The target is 50S ribosomal protein L13.

Target sequence: MIVDAKDLIVGRLATVVSKKALMGEKIDIVNCEKAIITGKKTEIYSRLKKKVDRGSPLKGPFFQAMPDRFVRRVIRGMLPYDQYKGKIAYKRIMCHIGVPEEFRNQKVETIKNANISNSTTLAYLTVGEICKHLRK

Starting minibinder sequence: GELEEAVKDLREILKELDYEEAKTLLRDFVYYAKNMAPKEEPEFYKKLIEEFKKIFYEFFIKPRLEQ

Folding the sequences together gives this model.
């Protein structure tokens, strides 16, 4: 199953994908940088910057600030990752930036209930914008 | 510097990934560097891709070639 994350709210996308992966489905998510996080821009950046400034120096933030890693991490939070079934489900999910060549001629699906067009919110950012800000 | 920190981060991540996950991450990073990365730092991304390929070989290819 190939899901286009463009205009999909990340939390809603993650809920659907995590459930399908627990049921045994293999899922590839494309255009992760175009996925949506709702909320005020200043609040989102302030919260994330505070974690970086006061956070652990244990791991550099570079690859964690890549859109594919960001989205996959949100999905991991929806899984019972402390259990074997959760770890196996996580390996069924691959996140991608843009659309890899191998997927260009394949059917790409959407998740209607996750689309931002079904929301009345006016405040949102893309994962790409957030990740670009975090790497400054 | 920033390159050395990114290489350390990459080594930590790759310790936790299997071959297919690491292969996917490398492909996605090459795509990112080509299409989305800041144009002001072309040498940084070129060098980081080279380091990524070296670490990928070290972790996933070299052990399988040991005689």
């Amino acid at each position: 199953m190939i899901v286009d994350a463009k205009d999909l709210i990340v939390g809603r996308l993650a809920t659907v994908v995590s459930k399908k992966a627990l049921m045994g489905e293999k899922i590839d998510i494309v255009n992760c940088e175009k996925a949506i996080i709702t909320g005020k821009k200043t609040e989102i950046y302030s919260r994330l910057k505070k974690k970086v400034d006061r956070g652990s120096p244990l791991k550099g933030p570079f690859f964690q600030a890549m859109p594919d890693r960001f989205v996959r991490r949100v999905i991991r939070g929806m899984l019972p990752y402390d259990q074997y079934k959760g770890k196996i489900a996580y390996k069924r999910i691959m996140c991608h930036i843009g659309v890899p060549e191998e997927f260009r001629n394949q059917k790409v699906e959407t998740i209607k209930n996750a689309n931002i067009s079904n929301s009345t919110t006016l405040a949102y950012l893309t994962v790409g914008e957030i990740c670009k800000h975090l790497r400054k | 510097g920033e390159l050395e920190e990114a290489v350390k981060d990459l080594r930590e991540i790759l310790k936790e990934l299997d071959y297919e996950e690491a292969k996917t991450l490398l492909r996605d990073f090459v795509y990112y560097a080509k299409n989305m990365a800041p144009k002001e730092e072309p040498e940084f991304y070129k060098k980081l891709i080279e380091e990524f390929k070296k670490i990928f070989y070290e972790f996933f290819i070299k052990p399988r070639l040991e005689q």

All structures and binding changes described here were computed, not measured.

## Step 1: R27N

Arg27, on the binder's second helix, formed a salt bridge with the target's Glu102. Replacing it with asparagine put the design behind the starting sequence in the prediction. The variant could not be placed reliably on the target, but a short, neutral side chain would presumably give up that charge pair.

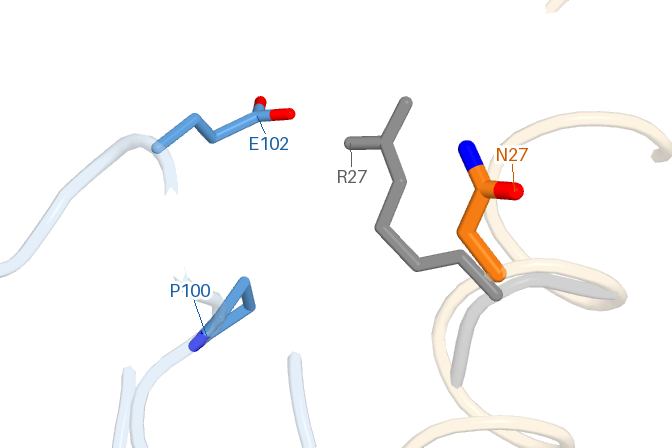
R27N near the target's Pro100 and Glu102, with the old side chain in gray, the new one in orange and target residues in blue. Each close-up shows one of several predicted models, with close polar atoms joined by dashes; the text follows the consensus of the predictions, so the two can differ.

## Step 2: Y32R

Further along that helix, Tyr32 lay against the target's Met66 and Ile97 and hydrogen-bonded to its Arg135. Arginine here came out behind in the prediction, with no dependable model of the complex. Losing the ring and bringing a positive charge near Arg135 may both have hurt.

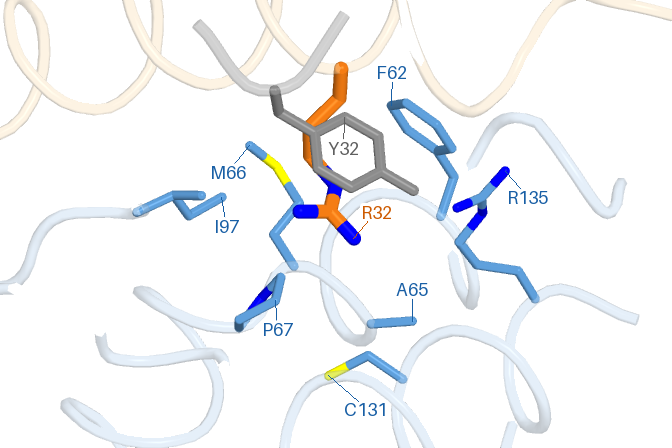
Y32R among target residues including Met66, Ile97 and Arg135.

## Step 3: Y32F

This mutation kept the ring of the binder's Tyr32 and removed the hydroxyl, its means of hydrogen-bonding to the target's Arg135. The prediction came out about level, so the starting design remained the running best. Phe32 touched the target's Met66 and Arg135, suggesting that the ring matters more than the hydrogen bond.

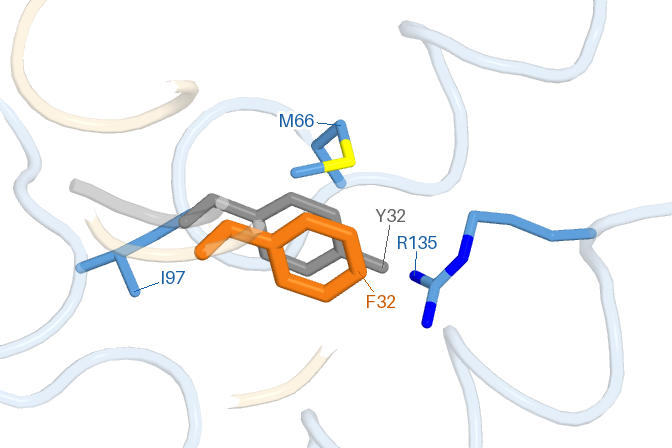
Y32F beside the target's Met66, Ile97 and Arg135.

## Step 4: D9L and F29M

Asp9, on the binder's first helix, touched the target's Gly60 and hydrogen-bonded to the backbone of its Phe63. Phe29, on the second helix, met the target's Phe62, Phe63 and Met66. With leucine and methionine in their places, the design fell behind in the prediction and had no trustworthy binding geometry. Leucine's side chain cannot form hydrogen bonds, though either mutation could have been responsible.

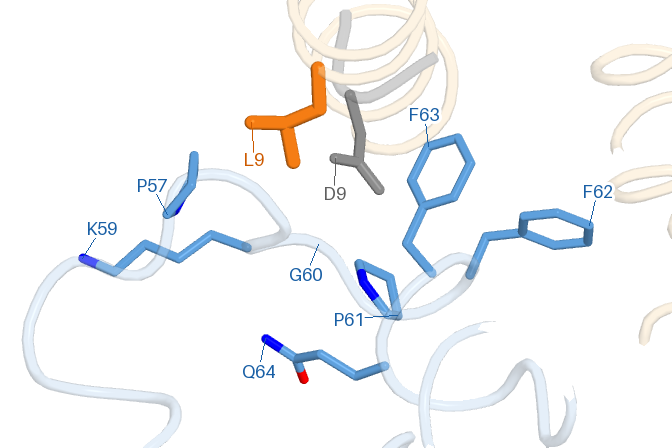
D9L beside target residues including Gly60, Pro61, Phe62 and Phe63.

## Step 5: D9E and L25M

Here the binder's Asp9, at the target's Gly60 and Phe63, became glutamate. Its second-helix Leu25, which rested on the target's Arg69, became methionine. The pair came out far ahead in the prediction, and both were carried forward in the new running best.

Glu9 lay along the target loop and hydrogen-bonded to the backbone of Phe62, Phe63 and Gln64. Met25 reached the target's Phe63 as well as Arg69, and the binder's Ile13 picked up Gln64. Longer side chains probably fitted this loop better, although the gain cannot be divided between the mutations.

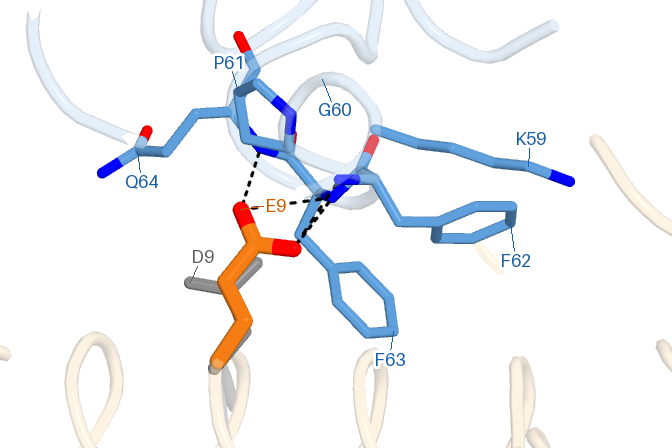
D9E along the target loop from Lys59 to Gln64.

## Step 6: I13D

The binder's Ile13, on the first helix, now touched the target's Phe63 and Gln64. An aspartate there left the design behind the running best in the prediction. Asp13 only grazed those residues, and a small, charged group is likely a poor partner for a phenyl ring.

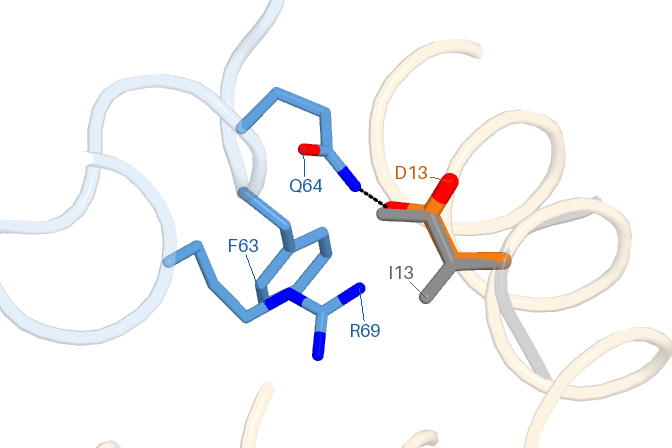
I13D near the target's Phe63, Gln64 and Arg69.

## Step 7: I13K and D28F

Lysine replaced the same Ile13, while phenylalanine replaced the binder's second-helix Asp28, which touched the target's His96 and sat near its negatively charged Asp68. This variant landed far behind in the prediction. No reliable complex emerged, so a charge beside the target's Phe63 and crowding near His96 are only possible explanations.

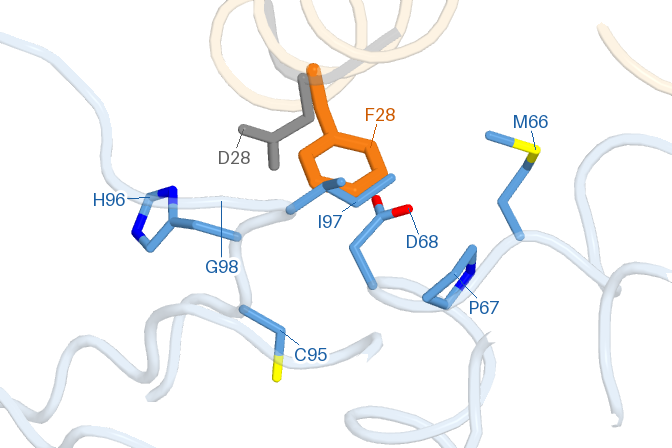
D28F overlaid on the earlier design's pose, near the target's Asp68, His96 and Ile97.

## Step 8: L17F and D18E

In the loop after the binder's first helix, Leu17 skimmed the target's Arg69, and Asp18 formed a salt bridge with its Lys91. Enlarging them to phenylalanine and glutamate set the design behind in the prediction. Yet Phe17 settled against Arg69, Glu18 kept the salt bridge, and the binder's Glu41 and Tyr45 gained polar contacts with the target's Arg135. These contacts do not explain the result.

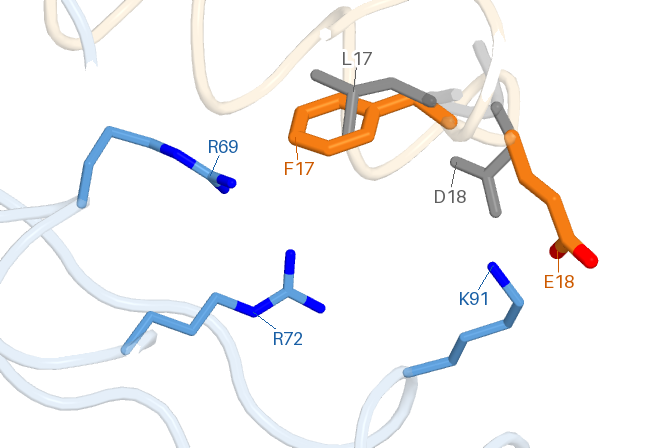
L17F and D18E with the target's Arg69, Arg72 and Lys91.

## Step 9: A6V and L10I

On the binder's first helix, Ala6 touched the target's Phe62 and Leu10 touched its Phe63. Valine and isoleucine at these positions came out behind in the prediction. Val6 reached both rings and Ile10 stayed on Phe63, but the binder's Glu9 and Ile13 lost their links to the target's Gln64. Side chains that branch close to the backbone may have nudged the helix out of position.

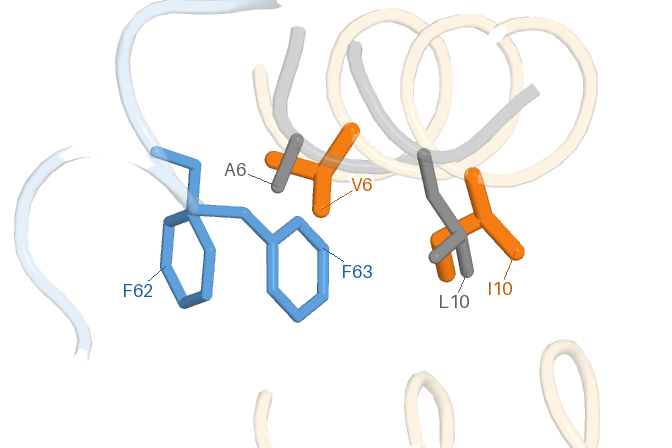
A6V and L10I against the target's Phe62 and Phe63.

## Step 10: E20Y and F29L

Both mutations were on the binder's second helix, where Glu20 brushed the target's Met94 and Phe29 contacted its Phe62, Phe63 and Met66. The variant moved ahead in the prediction and became the running best, with both mutations kept.

Tyr20 still hardly reached Met94, while Leu29 held both phenylalanines and gave up Met66. The binder's Arg27 traded its salt bridge for contact with the target's Pro100 and a hydrogen bond to the backbone of Ile97. The smaller leucine may have let the helix settle differently, but neither mutation was tested alone.

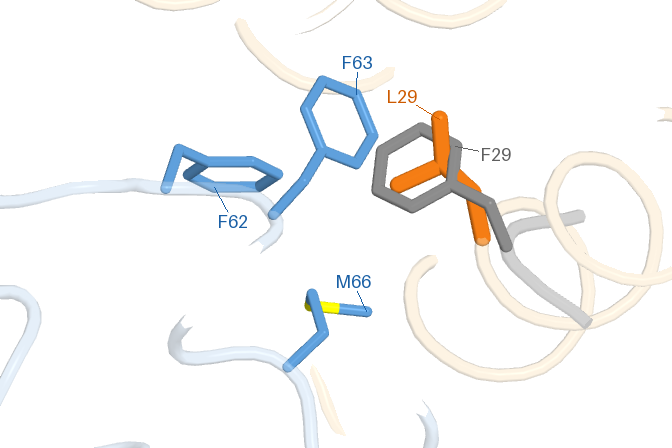
F29L beside the target's Phe62, Phe63 and Met66.

## Step 11: A6L and E21I

The binder's Ala6 sat against the target's Phe62. Its second-helix Glu21 formed salt bridges with the target's Arg72 and Lys91 and touched Met94. Swapping in leucine and isoleucine sent the design far behind in the prediction, with no convincing placement on the target. Lost charge pairing, added bulk at position 6, or both could account for that.

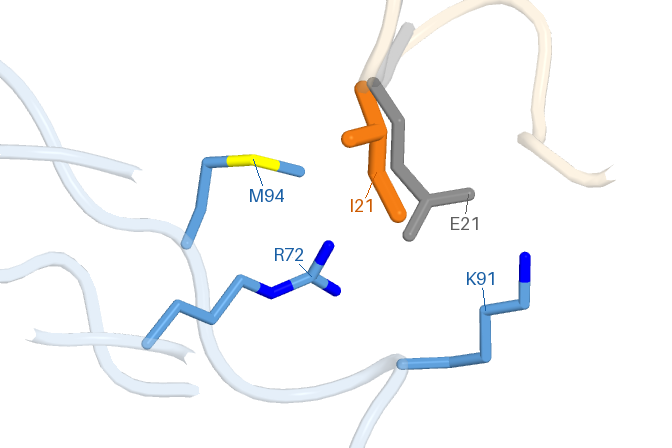
E21I overlaid on the earlier design's pose, with the target's Arg72, Lys91 and Met94.

## Step 12: A6L

This step changed only the binder's Ala6, next to the target's Phe62. Leucine alone also finished far behind in the prediction, again without a reliable complex. There is probably little room here for a large side chain. Since A6L was enough for a large drop, step 11 says little about E21I itself.

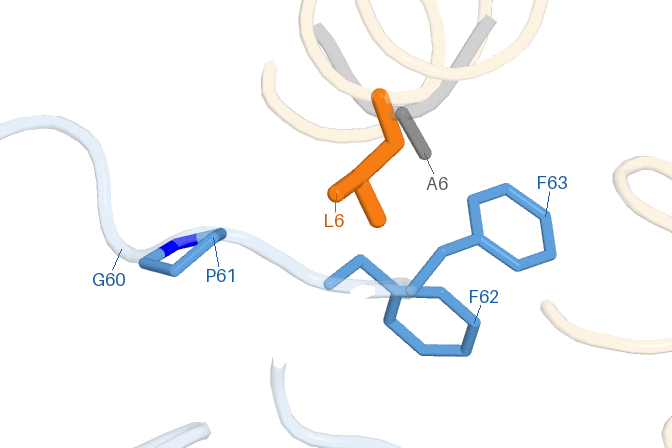
A6L overlaid on the earlier design's pose, beside target residues Gly60 to Phe63.

## Step 13: I13Y and L29Y

The binder's Ile13 and Leu29 both touched the target's Phe63, and Leu29 also met Phe62. With tyrosine at both positions, the design came out far behind in the prediction. Its binding geometry was uncertain, but one or both of the bulky, hydroxyl-tipped rings may have fitted this hydrophobic cluster poorly.

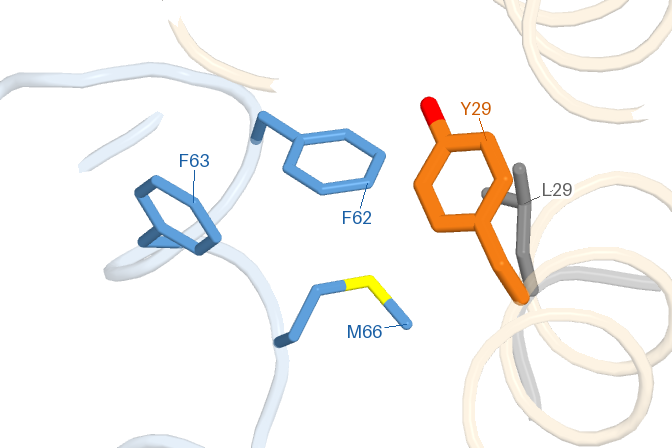
L29Y near the target's Phe62, Phe63 and Met66.

## Step 14: M25S

The binder's Met25 spanned the target's Phe63 and Arg69. Shortening it to serine dropped the design far behind in the prediction and left no dependable structure to inspect. Serine is probably too small and polar to cover that surface.

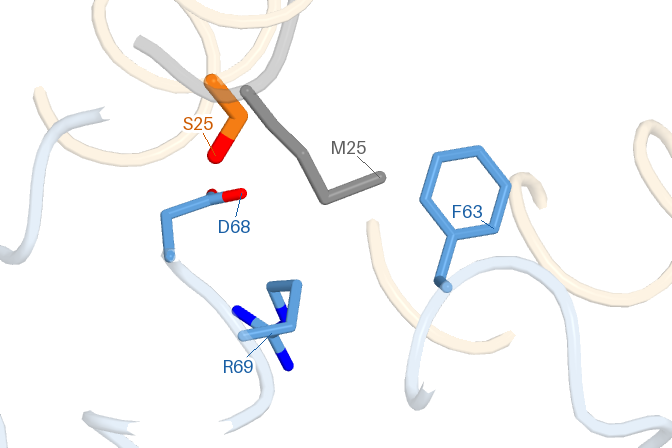
M25S with the target's Phe63, Asp68 and Arg69.

## Step 15: E9T

The binder's Glu9 hydrogen-bonded to the target's backbone from Phe62 to Gln64. The threonine variant trailed far behind in the prediction and could not be positioned with confidence. Threonine likely lacks the reach, as well as the carboxylate, to engage the loop in the same way.

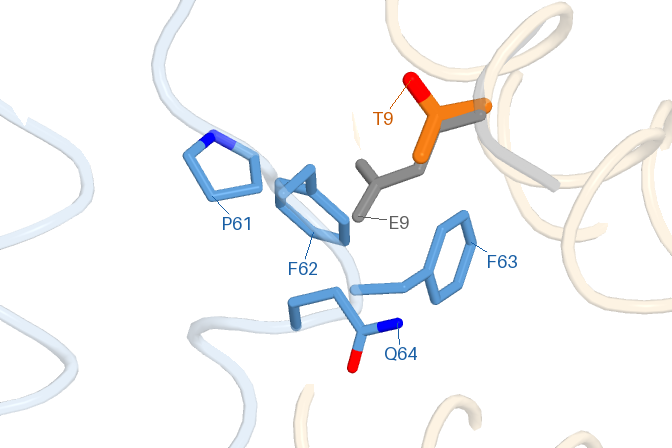
E9T overlaid on the earlier design's pose, beside target residues Pro61 to Gln64.

## Step 16: D28N

The binder's Asp28 touched the target's His96 and Ile97 and hydrogen-bonded to the Ile97 backbone, while lying against the like-charged Asp68. Asparagine came out ahead in the prediction and was kept. Asn28 preserved those contacts and added hydrogen bonds to the target's Asp68 and the backbone of Cys95. A neutral amide of nearly the same shape probably turned repulsion into attraction.

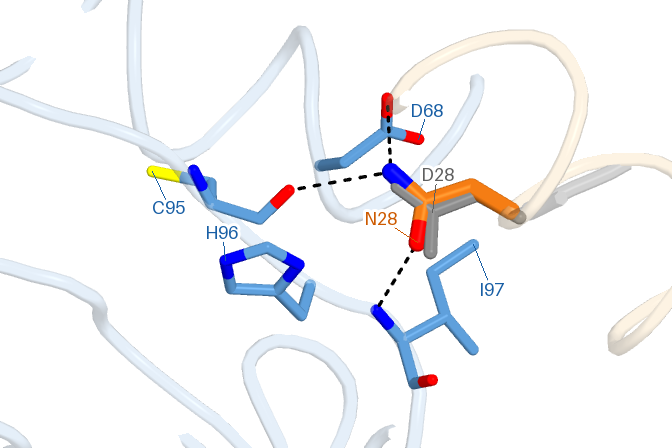
D28N among the target's Asp68, Cys95, His96 and Ile97.

## What this target wants

The best design overall carried D9E, E20Y, L25M, D28N and F29L. It came out far ahead of the start in the prediction, with a confidently modelled interface.

Final sequence: GELEEAVKELREILKELDYYEAKTMLRNLVYYAKNMAPKEEPEFYKKLIEEFKKIFYEFFIKPRLEQ

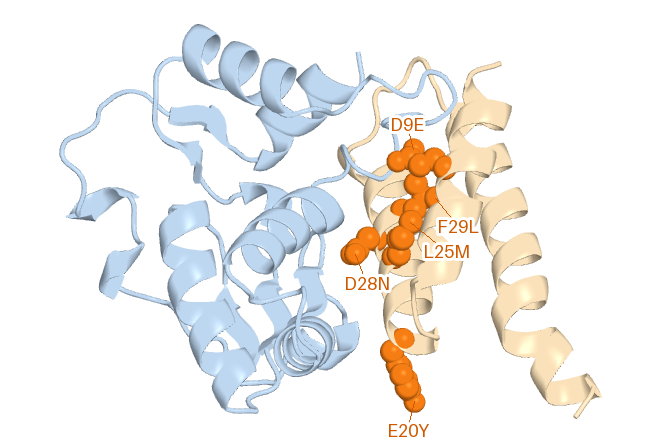
The final complex, with the target in pale blue, the binder in pale orange and side chains that differ from the start as orange spheres.

The predictions favor a snug hydrophobic surface around the target's Phe62 and Phe63, supplied by the binder's Ala6, Leu10, Ile13, Met25 and Leu29, with Phe44, Tyr45, Leu48 and Phe52 from the third helix. They also favor a glutamate at binder position 9 to reach the loop's backbone, a neutral amide at 28 beside the target's Asp68, and an aromatic ring at 32. Arginine is preferred to asparagine at 27. The binder's acidic Asp18 and Glu21 complement the target's Lys91 and Arg72, though neither was tested alone.

The predictions argue against bulk at binder position 6, an acidic residue at 13, short side chains at 9 and 25, and arginine at 32. Phenylalanine at 28 and tyrosine at 13 or 29 also look unfavorable, but that evidence comes only from paired mutations.